The target was a NUDIX domain-containing protein from Shimazuella.

Target sequence: MPYTICLIRRNRKVLLINKEKPTWMGRWNGVGGKIEKGETPKQNILREIQEETTIQLHDVTYKGVVTWSVDHAYMGGMHLFDKELPINFTLQTPFKNKEGIVDWKDYDWVLHRENKGIADTLPHYFPIALKSAQPLNHHFVFEKGVITKYVTKIYDGMDS

Starting binder sequence: SKKDEEDKKEEKEFLEYFEKRLKEIEKKYGSDPEELLKYIDSLLVGISLMIEAYDFDFTPIYEEAKKLKEKVKKRKAAQ

Predicted starting complex, target first:
Amino acid sequence: MPYTICLIRRNRKVLLINKEKPTWMGRWNGVGGKIEKGETPKQNILREIQEETTIQLHDVTYKGVVTWSVDHAYMGGMHLFDKELPINFTLQTPFKNKEGIVDWKDYDWVLHRENKGIADTLPHYFPIALKSAQPLNHHFVFEKGVITKYVTKIYDGMDS
Amino acid sequence: SKKDEEDKKEEKEFLEYFEKRLKEIEKKYGSDPEELLKYIDSLLVGISLMIEAYDFDFTPIYEEAKKLKEKVKKRKAAQ
Repeated sequence: MPYTICLIRRNRKVLLINKEKPTWMGRWNGVGGKIEKGETPKQNILREIQEETTIQLHDVTYKGVVTWSVDHAYMGGMHLFDKELPINFTLQTPFKNKEGIVDWKDYDWVLHRENKGIADTLPHYFPIALKSAQPLNHHFVFEKGVITKYVTKIYDGMDS
Repeated sequence: SKKDEEDKKEEKEFLEYFEKRLKEIEKKYGSDPEELLKYIDSLLVGISLMIEAYDFDFTPIYEEAKKLKEKVKKRKAAQ
């Protein structure tokens, strides 16, 4: 999987980015990026977090993968990480970087059923990923433009 | 490099898949705007997920699919 994403959380807020590419449709998603040659997924996500937010982290928790199929075609996925910051951590948002706009979003805003401003899968896997003690494969089935199925399995593919 | 060439090959293959799929759904569902809109939405989701997973620049095919969607919506509204 060539991509990573991290749920950076503090005091029941998650740090999201709205990338300024036209095809992203103005949707908010977790901080992350494409894995570069010679990087492990963990090395990649630590670098992407620093580049996109200036936050310097030494470690993050692996939560597994998010994967998709669309009209019976497997479309790949991404590595999922998690990091809870201390309650006294400060980072003033919103702010703009090269990629787009970074902002703290409330858990309630993320989980709102009618939220059209967030990546389609994130509200579904967010609460499950936070509660799980083990890495999961969060698999989504899309049919005719909507999610019709969400299943999870224990994921044992990453050891670093 | 060889890795860059493999990435460009994969990008081209997915682009060709989406282009072919757009033509197929218009041909098959062109007389049924409600159903056609659903398959256009599915294509847009697929393109967006591939951008997310691979960071490919599929802006031209994405905009083409969006233009078709708007054309079909106008056609449906005129009924």

All structures and effects reported here were predicted by a model rather than measured, and real binding may differ.

## Step 1: V45M

Binder V45, in helix 2, packed against target F142 and G145. Mutation to methionine was predicted to weaken binding, and the starting design remained the parent sequence. The variant could not be placed reliably on the target; a long, flexible side chain may fit this site poorly.

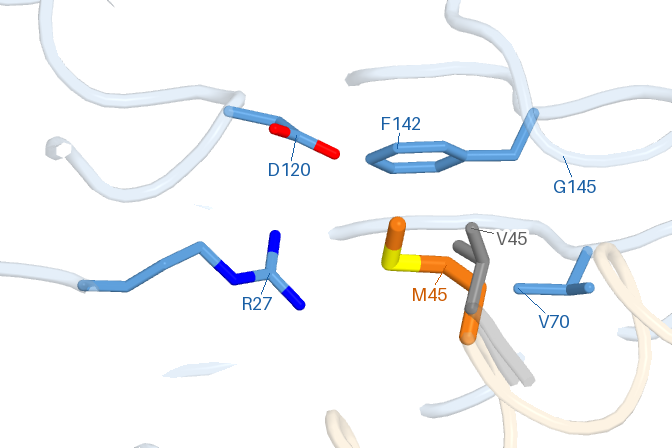
V45M, with the old side chain in gray, the new one in orange, and target residues including F142 and G145 in blue. Throughout, dashed lines are the polar contacts of just the one model drawn; the text goes by what most predictions agree on, which may be fewer bonds.

## Step 2: L49D, E52W, A53G, D55N

Binder L49, E52 and A53 all contacted target W68. E52 also hydrogen-bonded to target N29, and binder D55 formed a salt bridge with target K21. Predicted binding was much weaker with the four mutations, which were discarded. No dependable pose emerged. Charge against an aromatic surface, lost polar contacts and a helix-loosening glycine could each have contributed.

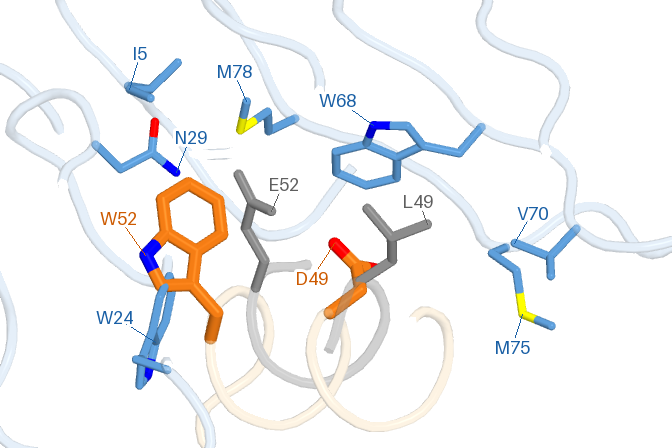
E52W and L49D overlaid on the parent's pose, near target W24, N29 and W68.

## Step 3: V45I

Binder V45, resting on target F142 and G145, was changed to isoleucine. The mutation was computed to be favorable and was retained. I45 kept both contacts, and binder S42 gained hydrogen bonds to the backbone of target K144 and G145. Unlike methionine, isoleucine preserves valine's β-branched shape, which probably let it add bulk while staying seated.

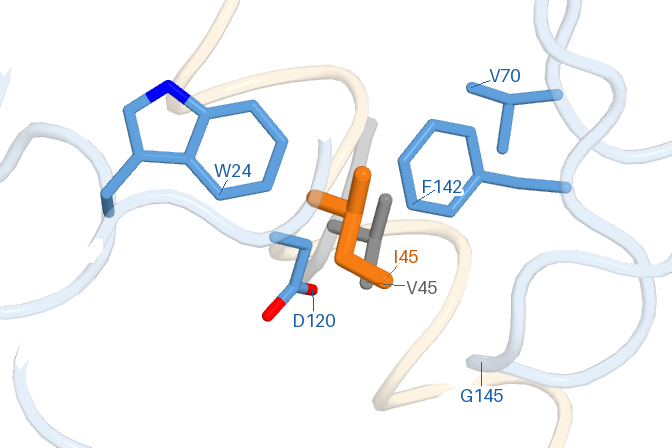
V45I beside target V70, F142 and G145.

## Step 4: F18I

In helix 1, binder F18 lay against target M75. Isoleucine here was predicted to impair binding severely, so F18 stayed. The variant's placement was uncertain, but the shorter side chain may have been unable to replace the favorable packing of an aromatic ring on methionine.

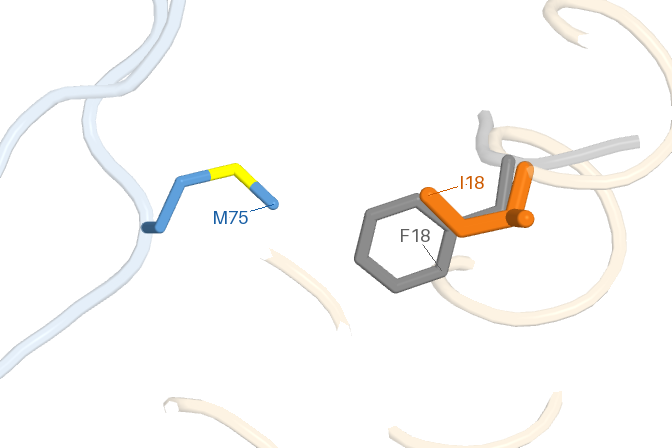
F18I with target M75.

## Step 5: L49K

Lysine replaced binder L49, a helix 2 residue in contact with target W68. Predicted binding was essentially unchanged, and the parent sequence kept leucine. K49 lay against target W68 and F142 and formed a salt bridge with target D120. Its hydrocarbon stem apparently stood in for leucine, while the ion pair may only have repaid the cost of partly burying a charge.

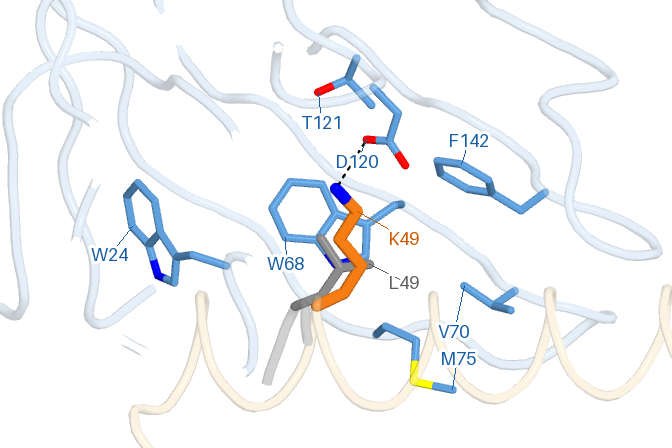
L49K among target W68, D120 and F142.

## Step 6: K3Q, Y39L, S48N

In binder helix 2, Y39 packed against target K144 and S48 grazed target T23; the binder's loop residue K3 had no persistent partner. Together, the mutations were computed to be unfavorable and were dropped. L39 only brushed target D71 and K144, as N48 did target W24, although binder E35 gained packing on K144. Losing the broad tyrosine ring is a plausible cause, but was not tested alone.

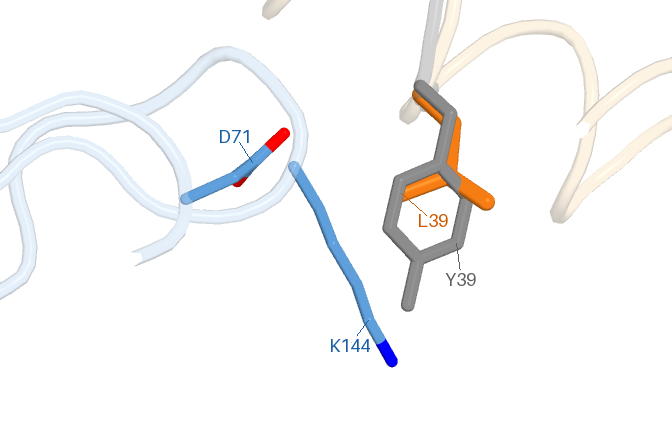
Y39L near target D71 and K144.

## Step 7: L49G

Binder L49, which covered part of target W68, was mutated to glycine. This was predicted to weaken binding greatly, and the parent sequence stood. No reliable complex was obtained. Since lysine was tolerated, the position probably needs a substantial aliphatic side chain; glycine may also destabilize the helix.

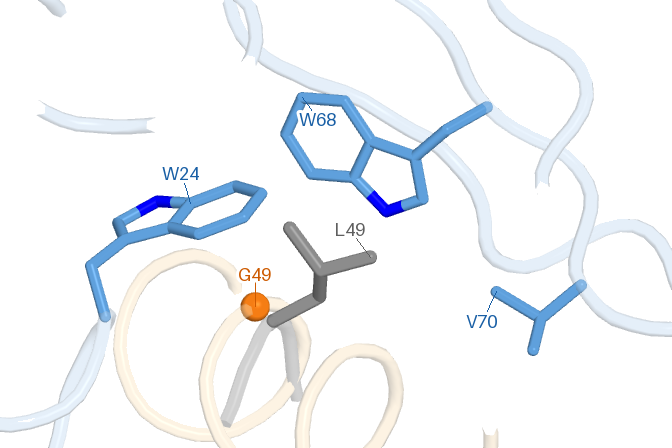
L49G overlaid on the parent's pose, with target W24, W68 and V70.

## Step 8: R21M

Binder R21, in helix 1, made only marginal contact with target D71. With methionine, predicted binding was far weaker, and arginine was kept. M21 had no stable target contact. Attraction to the acidic D71 may have mattered, though so light a contact does not explain the size of the effect.

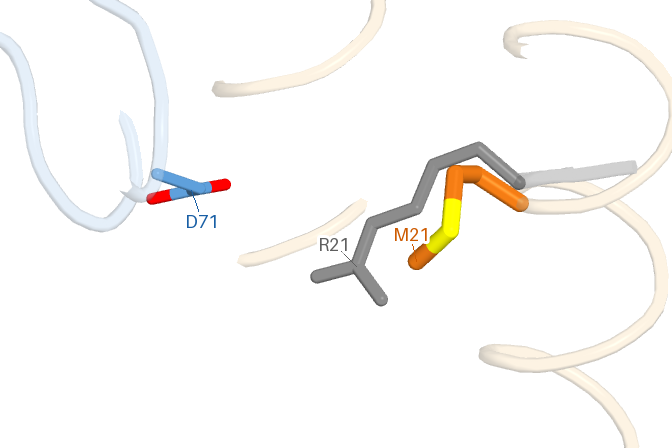
R21M with target D71.

## Step 9: A53M

Near the end of helix 2, binder A53 scarcely reached target P2 and Y3. Methionine was predicted to strengthen binding and entered the parent sequence. M53 packed against target Y3, W68 and G77, suggesting that its long nonpolar side chain filled an aromatic-lined space left empty by alanine.

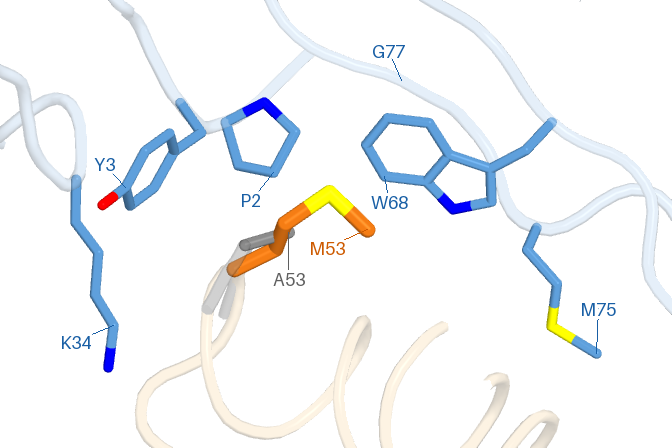
A53M among target P2, Y3, W68 and G77.

## Step 10: F14W, K71E

Binder F14, in helix 1, contacted target M75, whereas binder K71, in helix 3, had no lasting target contact. The pair of mutations was predicted to improve binding and was carried forward. W14 remained on M75, and E71 found no partner. Binder R21 gained a salt bridge with target D71 and binder D55 met target K34, while binder Y17 left M75. The larger indole may cover the methionine better, but the two mutations were not separated.

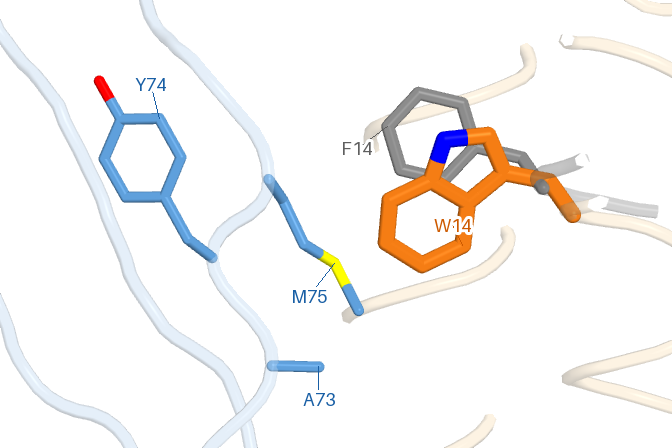
F14W beside target A73, Y74 and M75.

## Step 11: D41N

Binder D41, in helix 2, lightly touched target G145. Its mutation to asparagine left predicted binding about the same and was not adopted. N41 made the same glancing contact, so the charge here appeared to matter little.

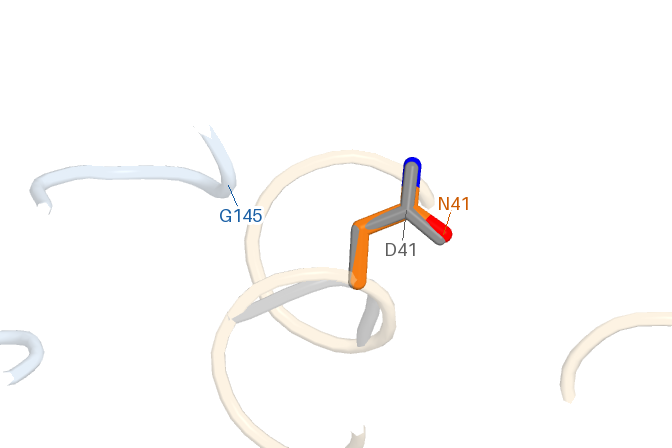
D41N near target G145.

## Step 12: K3L, K38G, D41N

Binder K38, in helix 2, leaned on target K144, binder D41 skimmed target G145, and binder K3 had no regular contact. Predicted binding was stronger for the triple mutant, which became the parent sequence. G38 formed a backbone-to-backbone hydrogen bond with G145, N41 still skimmed that residue, and L3 grazed target K34. Binder D7, L44 and S48 gained contacts with target K34, M25 and W24, respectively; losses included the salt bridge from binder R21 to target D71.

Removing a lysine beside K144 may have relieved repulsion and let the backbones approach. D41N alone had been neutral, but neither of the other mutations was isolated.

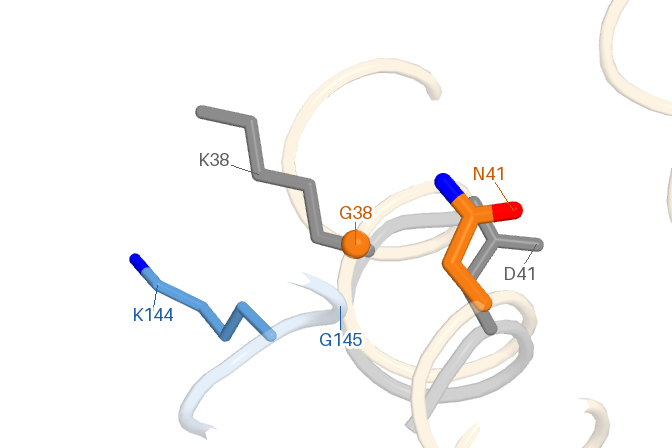
K38G and D41N beside target K144 and G145.

## Step 13: D4T

Binder D4, in the N-terminal loop, made no sustained contact with the target. Threonine was computed to be highly unfavorable and was not kept. T4 had no partner either. Binder L44, I45 and S48 lost contacts with target M25, while binder Y17 and E35 gained packing on target A73 and K144. The contacts did not reveal how position 4 caused these changes.

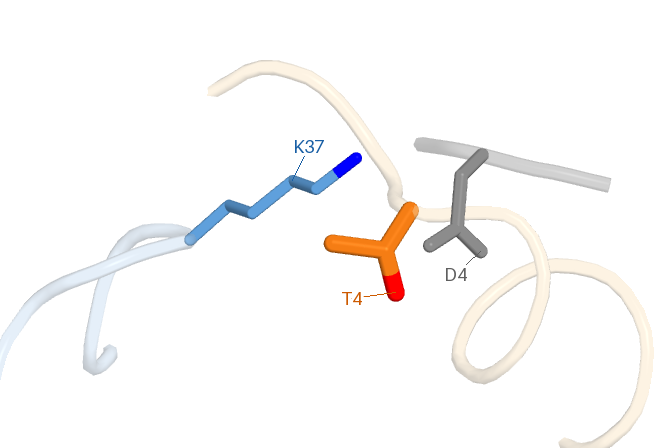
D4T with target K37.

## Step 14: D7T, M53A

Binder D7, in helix 1, formed a salt bridge with target K34, and binder M53 sat against target Y3, W68 and G77. The double mutation was predicted to impair binding sharply and was rejected. Neither new residue held a target contact, and the binder shifted, losing the hydrogen bond from its G38 to target G145 and packing on target M25. Step 9 suggests that removing methionine contributed, and the broken salt bridge may have added to the cost.

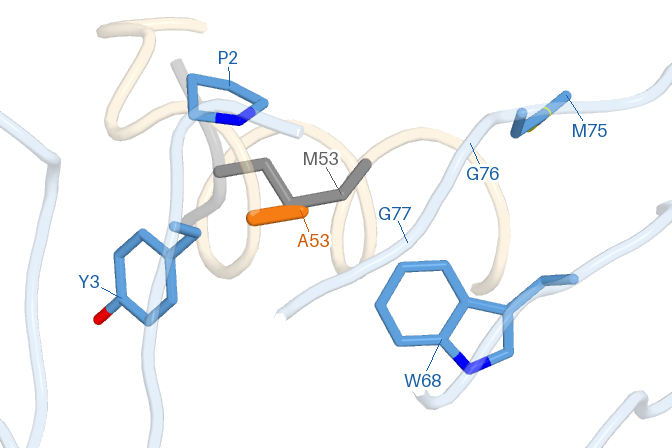
M53A among target Y3, W68 and G77.

## Step 15: K2E, D7E, E10L, S31N

Of these binder residues, only D7 consistently engaged the target, through its salt bridge with K34; E10 lay in helix 1, and K2 and S31 in loops. The combination was predicted to strengthen binding and became the parent sequence. E7 preserved the bridge, and the other three still lacked partners. Binder E35 gained packing on target K144, while binder I51 lost it on target K21. Glutamate's longer reach or greater helix propensity may have helped, although the contacts singled out no mutation.

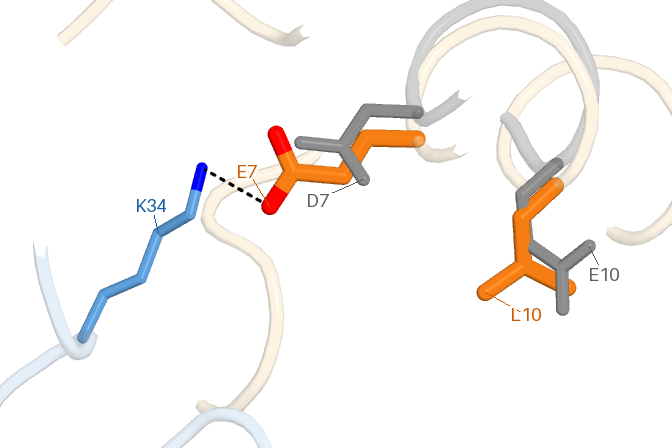
D7E and E10L with target K34.

## Step 16: Y39P, I45T, Y54G

Along binder helix 2, Y39 contacted target D71 and K144, I45 contacted target M25, F142 and G145, and Y54 rested on target P2. Predicted binding became much weaker, leaving the parent sequence unchanged. P39 lost its partners, T45 kept only F142, and G54 merely brushed target K34. Binder M53 gained target M75, but binder E35 and G38 lost their links to K144 and G145. Proline probably distorted the helix, and all three mutations reduced the surface available for packing.

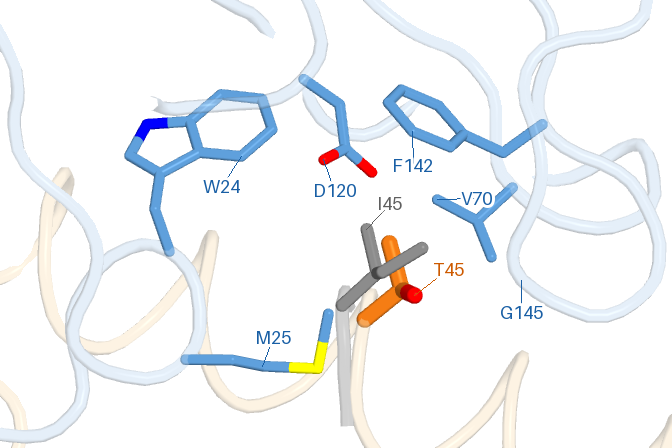
I45T near target M25, F142 and G145.

## Step 17: W14E

Binder W14, which lay on target M75, was replaced with glutamate. The mutation was computed to be unfavorable, and tryptophan stayed. E14 made no lasting contact, and binder I45 and S48 lost contacts with target M25, despite some new packing elsewhere. With both phenylalanine and tryptophan able to engage M75, a carboxylate was probably too small and polar for this site.

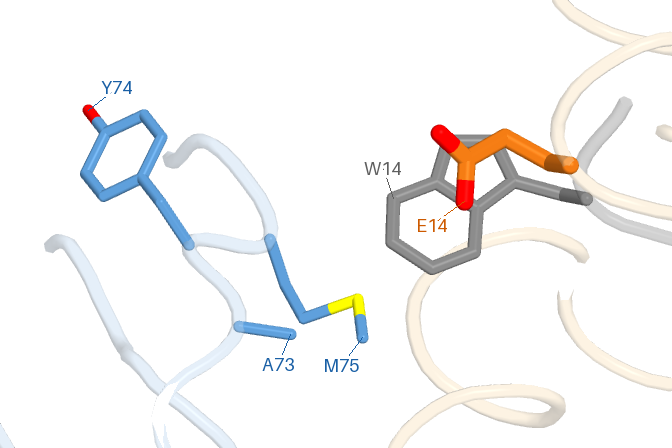
W14E beside target A73, Y74 and M75.

## Final design and target preferences

The best design came from step 15 and carried K2E, K3L, D7E, E10L, F14W, S31N, K38G, D41N, V45I, A53M and K71E. Its predicted binding was far stronger than that of the starting design, and its interface was modelled with confidence.

Final binder sequence: SELDEEEKKLEKEWLEYFEKRLKEIEKKYGNDPEELLGYINSLLIGISLMIEMYDFDFTPIYEEAKKLKEEVKKRKAAQ

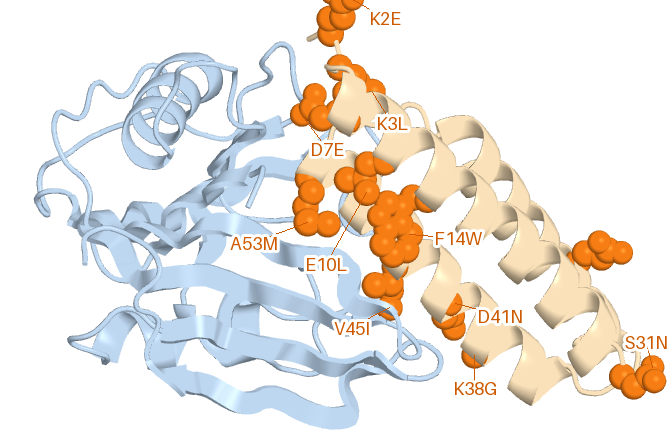
The final complex, with the target in pale blue, the binder in pale orange and side chains that differ from the start as orange spheres.

The predictions favored a nonpolar face on binder helix 2: β-branched isoleucine at 45 against target M25, F142 and G145; an aliphatic chain at 49 against target W24 and W68; and methionine at 53 reaching target Y3, W68 and G77. In helix 1, they favored aromatic residues at 14 and 18 over target M75.

Around this core, the favored designs held the target's K144–G145 loop through tyrosine packing at binder position 39 and hydrogen bonds from binder G38 and S42, although none of these positions was varied alone. Binder E52 hydrogen-bonded to target W24 and N29, and acidic binder residues at 7, 35 and 55 paired with target K34, K144 and K21, respectively.

The predictions disfavored methionine at binder position 45, glycine at 49, loss of the ring at 14 or 18, and combinations that stripped packing side chains from helix 2. They also favored keeping binder D4 and R21, whose importance was not evident from their direct contacts.